# Minibinder variants against a PaaI family thioesterase

The target is a PaaI family thioesterase from Enterobacteriaceae.

Target sequence: MFSEHPDGSVCADYTANHRHQGYTGLLHGGMTSTLLDAAMTHCLFMQGVQALTAELTVRFISPVCTGDKLMVCARLLGQRRGIYLLEAWLTKGQQQTVARATAKFIVPSQDIALAHR

Starting minibinder: SASFRLRFEREGDEVRATLVFRDGDLEVIGTVRMKNFDIDDPEEVRRFREFWRRYFRLKAARFR

This is the structural model for those sequences.
Amino acid sequence: MFSEHPDGSVCADYTANHRHQGYTGLLHGGMTSTLLDAAMTHCLFMQGVQALTAELTVRFISPVCTGDKLMVCARLLGQRRGIYLLEAWLTKGQQQTVARATAKFIVPSQDIALAHR
Amino acid sequence: SASFRLRFEREGDEVRATLVFRDGDLEVIGTVRMKNFDIDDPEEVRRFREFWRRYFRLKAARFR
């Protein structure tokens, strides 16, 4: 589903699922953060990186309703020493941004050994 | 061993939620900003907490 653009960003189309209707704030948060995270995770995958979300910031700007046609995009902002900074955005129609995210992803290394303590 | 903490702050016409999820040596810190969220409604808060707790649990499981 994701396409890669020349600037390194990835994008995908998605139609909002009626299964998540109901509690408006939670439905909006659930669908949008899953899409935003998937885009950022895929963007890293295309860079050959498998990493875990360590920090996530999401801003919900406008409501999303069941049936809305959406596009989710993500791009890598920067990286250093196993920490990757990404952003993602979700649009409705051509130019209406309905949510944004930024995230730090980390590549687990010696931290896996510490999980057995 | 997994834990989830949630705090709300009012910021103008928005609510900022700070979420901390831990599972072993993994720690995920989330910040969610939203309009039209009623922090005084116990059901709205409960559903928000349950959703984000489940979200981070599933995300952590996919990585492992």

All structures and binding effects here are computed predictions that only experiments could confirm.

## Step 1: R33Y

Q: Which direction does predicted binding move with R33Y, in the binder's third strand?

A: Upward, and the mutation is carried forward. Both residues form backbone hydrogen bonds with target V58 and F60 and lie against R59. Tyrosine adds contact with target T57 and removes a positive charge beside R59, probably easing repulsion. Binder V28 loses contact with target T53.

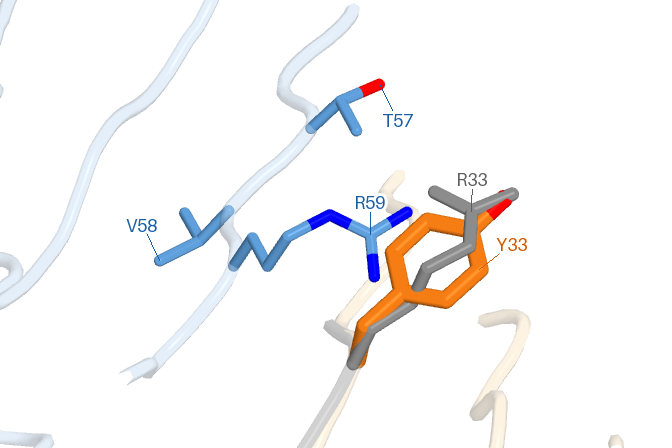
R33Y is shown with the old side chain gray, the new one orange, and target T57, V58 and R59 blue. Here and below, any dashes link polar atoms that lie close in one sampled model; the text follows the consensus of the predictions, so the two can differ.

## Step 2: F56Y

Q: Does F56Y, in the binder's helix, affect binding?

A: It seems to: predicted binding weakens sharply. Phenylalanine only grazes target L56, and tyrosine grazes T53 and L56. The binder shifts, and its T31 loses contact with target T57, suggesting the added hydroxyl is hard to accommodate.

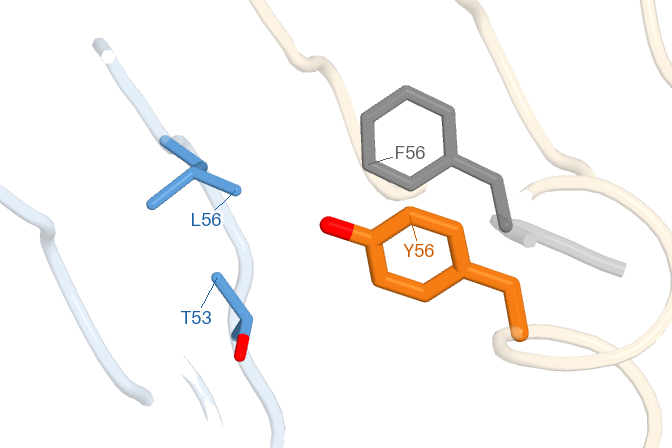
F56Y is shown with target T53 and L56.

## Step 3: F63M

Q: What is the net effect of F63M, near the binder's C-terminus?

A: No net effect is predicted, so F63 stays. Methionine keeps the ring's contact with target L52 but gives up A51 and P108. Elsewhere, binder Y55 gains a hydrogen bond to target D37, while binder R47 leaves target Y23.

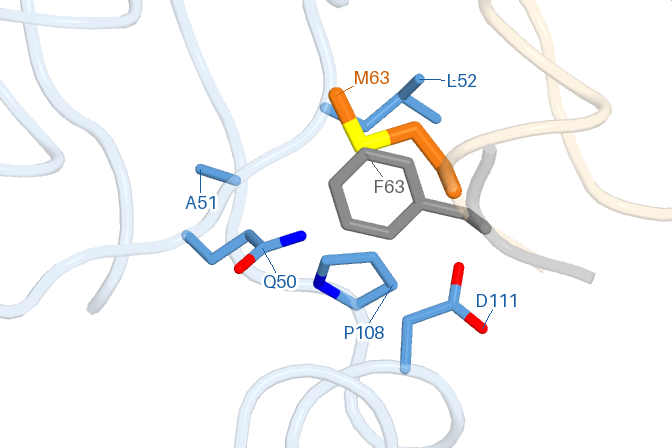
F63M appears beside target A51, L52 and P108.

## Step 4: K59M

Q: Is the helix variant K59M an improvement over the running best?

A: No, it is predicted to be on par, and K59 stays. A salt bridge to target D37 gives way to packing against T53, which may compensate for it.

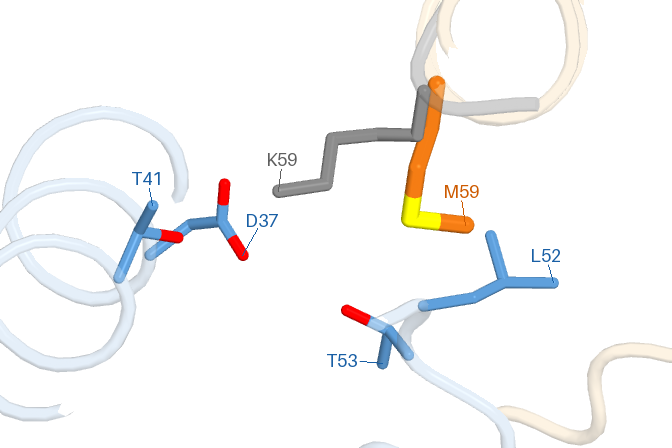
K59M is shown with target D37, T41 and T53.

## Step 5: M34Y

Q: Could you say whether M34Y, in the third strand, is a favourable change?

A: It is predicted to be strongly unfavourable. Tyrosine keeps methionine's contact with target F60 and adds G29, while binder R47 loses target Y23. The rigid ring may fit less easily than a flexible chain.

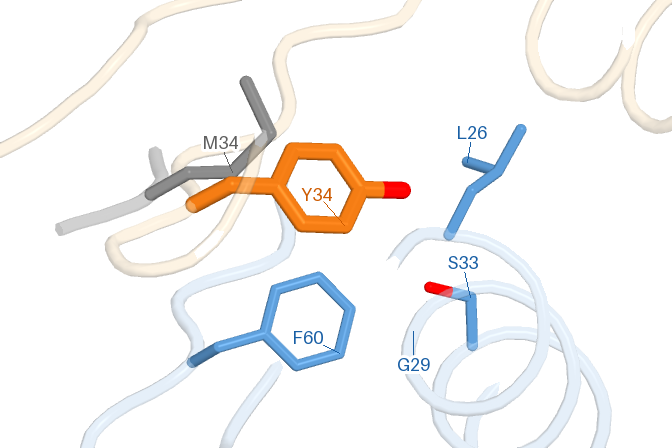
M34Y appears near target G29, S33 and F60.

## Step 6: K59Y

Q: Which way does predicted binding move with K59Y?

A: Downward. Tyrosine rests against target T53 and hydrogen-bonds to it, backbone included, but gives up the D37 salt bridge. Methionine loses that bridge without penalty, so the ring's bulk is a likelier cause.

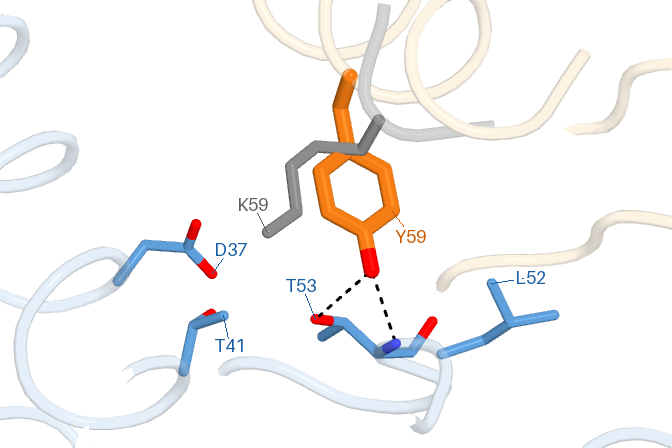
K59Y is shown with target D37, T41 and T53.

## Step 7: E44Y

Q: Does the helix mutation E44Y affect binding?

A: Apparently so: modelled binding weakens. Glutamate merely brushes target T24, and tyrosine brushes target T24 and L26. These marginal contacts do not explain the loss.

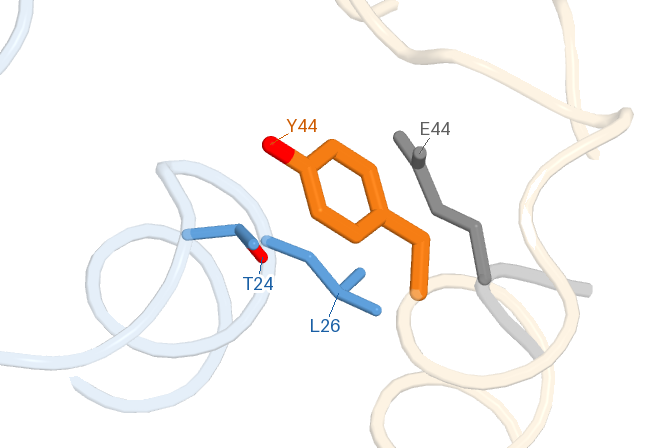
E44Y appears beside target T24 and L26.

## Step 8: E14P

Q: What is the net effect of E14P, in the binder's second strand?

A: A large loss in predicted binding. Glutamate forms a salt bridge with target R59, whereas the proline variant cannot be placed reliably on the target. Proline lacks both the charge and a backbone NH, so it may also disturb the binder's sheet.

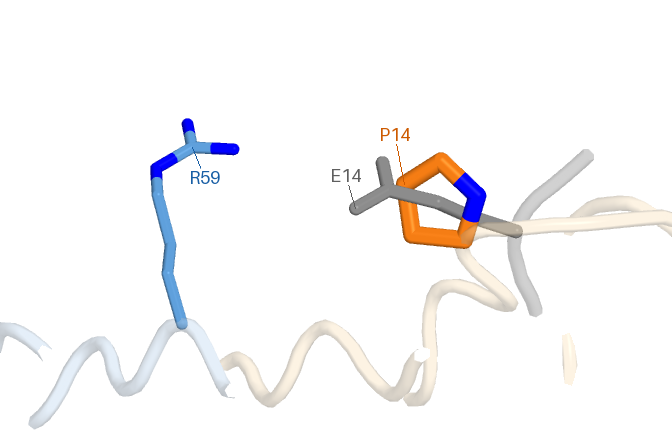
E14P is shown with target R59.

## Step 9: W52H

Q: Is the helix variant W52H an improvement over the running best?

A: Yes, a predicted improvement, and it joins R33Y. Tryptophan lies against target S33 and L56, while the smaller histidine meets G30. The binder shifts, bringing its V28, V32 and F51 against target T53, V58 and M31, respectively. Binder T31 and Y33 lose target T57, and binder R47 loses target Y23. Less bulk may let the surrounding interface settle better.

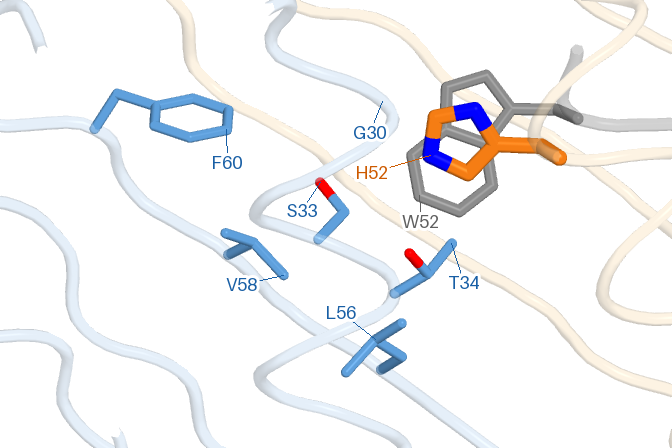
W52H appears among target G30, S33, L56 and V58.

## Step 10: Y33W

Q: Would you say Y33W is a favourable change?

A: No, it is computed to be unfavourable. Tryptophan retains tyrosine's backbone hydrogen bonds to target V58 and F60 and its packing against R59, so the contacts leave the decline unexplained.

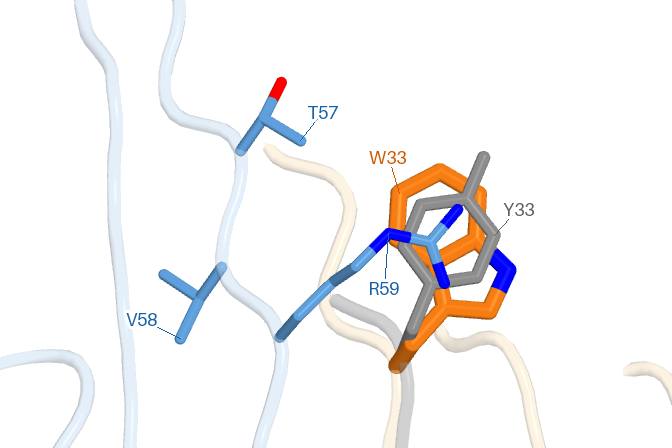
Y33W is shown with target T57, V58 and R59.

## Step 11: Y55F

Q: Which direction does predicted binding move with Y55F, in the helix?

A: Steeply downward. Tyrosine sits against target T34 and D37 and hydrogen-bonds to D37 and the backbone of A38. With phenylalanine, no dependable bound arrangement emerges. Only the hydroxyl is removed, which suggests its hydrogen bonds anchor the helix.

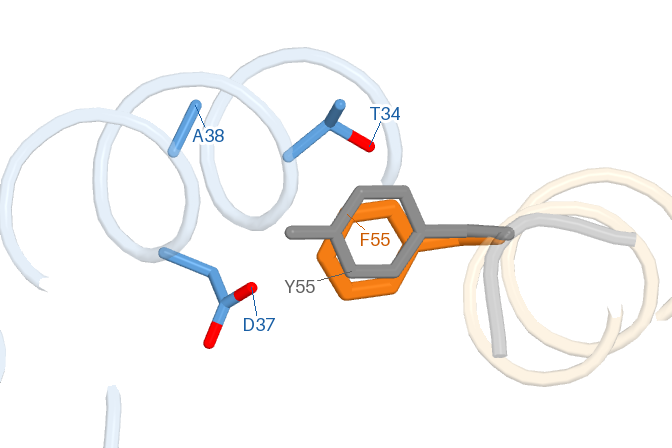
Y55F appears beside target T34, D37 and A38.

## Step 12: R47I

Q: Does R47I, also in the helix, affect binding?

A: It isn't predicted to, and R47 stays. In the running best, arginine has no consistent partner on the target. Isoleucine gains contact with target H28, to no evident benefit.

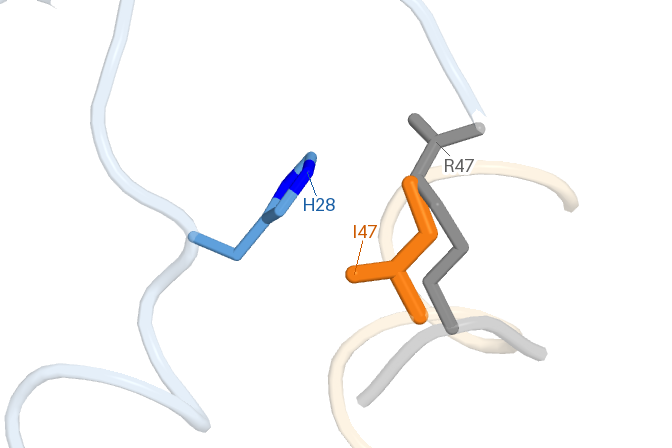
R47I is shown with target H28.

## Step 13: F48N

Q: What is the net effect of the helix mutation F48N?

A: A net loss in predicted binding. Phenylalanine presses against target H28 and G30, while asparagine only skims H28, G29 and G30. The small polar side chain probably covers this glycine-rich patch less well.

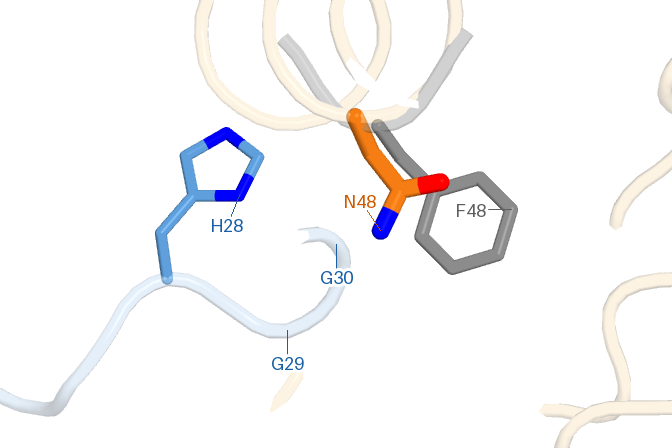
F48N appears beside target H28, G29 and G30.

## Step 14: Y33R

Q: Is Y33R, which restores the starting residue, an improvement over the running best?

A: No, predicted binding is much worse. Tyrosine pairs with the target's strand and lies against its R59, but the arginine variant has no trustworthy placement. Renewed repulsion from R59 would agree with step 1.

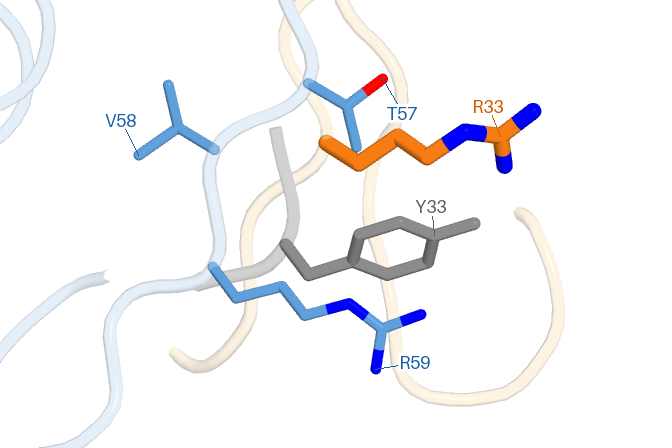
Y33R is shown with target T57, V58 and R59.

## Step 15: F63S

Q: Could you say whether F63S is a favourable change?

A: It is predicted to be favourable, and it joins R33Y and W52H in the running best. Serine keeps contact with target L52 and gives up Q50, A51 and P108. Binder Y33 regains target T57, and binder F48 gains a backbone hydrogen bond to target H28. A small residue may let the binder seat better, though the neutral result with methionine comes from an earlier background.

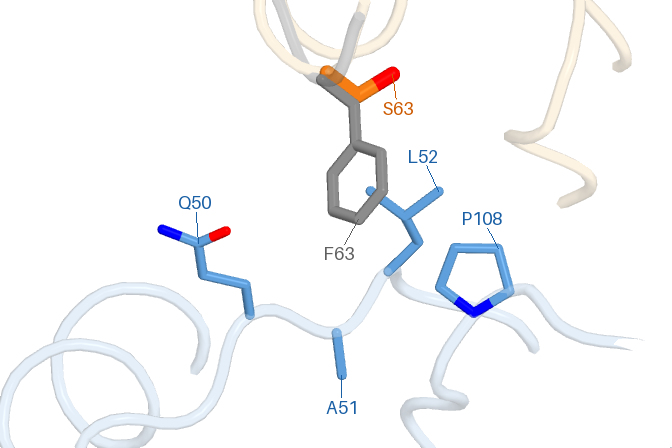
F63S appears beside target Q50, A51, L52 and P108.

## Step 16: Y33R

Q: Which way does predicted binding move with Y33R, now that the binder carries S63?

A: Far downward. Tyrosine contacts target T57 and R59 and pairs with V58 and F60, whereas the arginine variant's position is again uncertain. Like charges remain the probable cause.

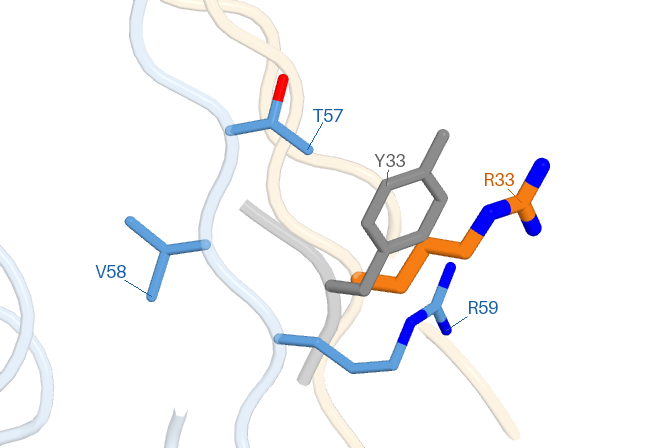
The Y33R variant is overlaid on the earlier design's bound position, with target T57, V58 and R59.

## Step 17: K59L

Q: Does K59L affect binding?

A: It seems to: predicted binding weakens greatly, so K59 stays. Lysine here forms a salt bridge with target D37 and hydrogen bonds to T41 and T53. Leucine's side chain can do neither, and the variant finds no convincing fit. Since methionine is tolerated in step 4, leucine's branching or the changed background may also matter.

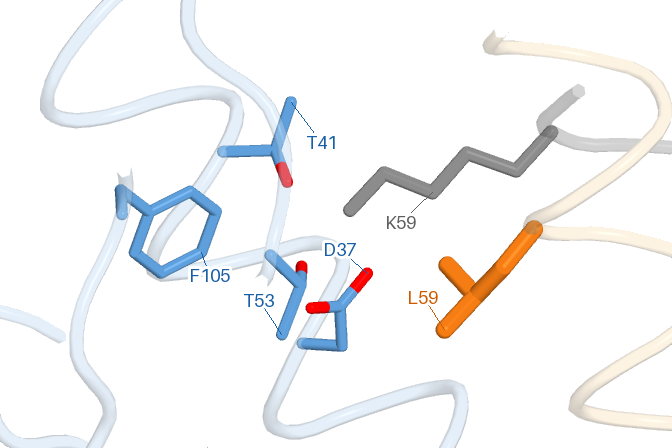
K59L is shown with target D37, T41, T53 and F105.

## What this target wants from a binder

The best design overall combines R33Y, W52H and F63S, and is predicted to bind far better than the start.

Final sequence: SASFRLRFEREGDEVRATLVFRDGDLEVIGTVYMKNFDIDDPEEVRRFREFHRRYFRLKAARSR

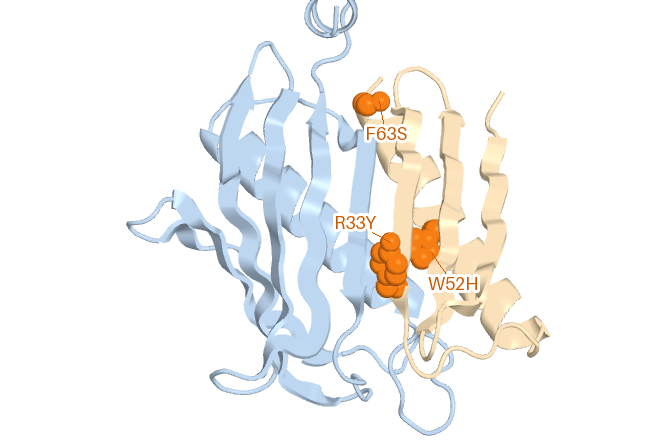
The final complex shows the target in pale blue, the binder in pale orange, and side chains that differ from the start as orange spheres.

The predictions favour a binder strand that pairs with the target's, with binder I29, T31 and Y33 making backbone hydrogen bonds along target A54, L56, V58 and F60. Beside target R59, they favour an acidic binder E14 and tyrosine at 33. Flexible, hydrophobic binder M34 suits target F60.

On the binder's helix, they favour aromatic F48 and F51 near target H28, and the Y55 hydroxyl at target D37 and A38. Binder position 59 seems to suit a long, unbranched side chain, with lysine pairing with target D37. Smaller residues do better at binder positions 52 (histidine) and 63 (serine).

The predictions argue against proline at binder position 14, arginine or tryptophan at 33, asparagine at 48, phenylalanine at 55, leucine at 59, and tyrosine at 34, 44, 56 or 59.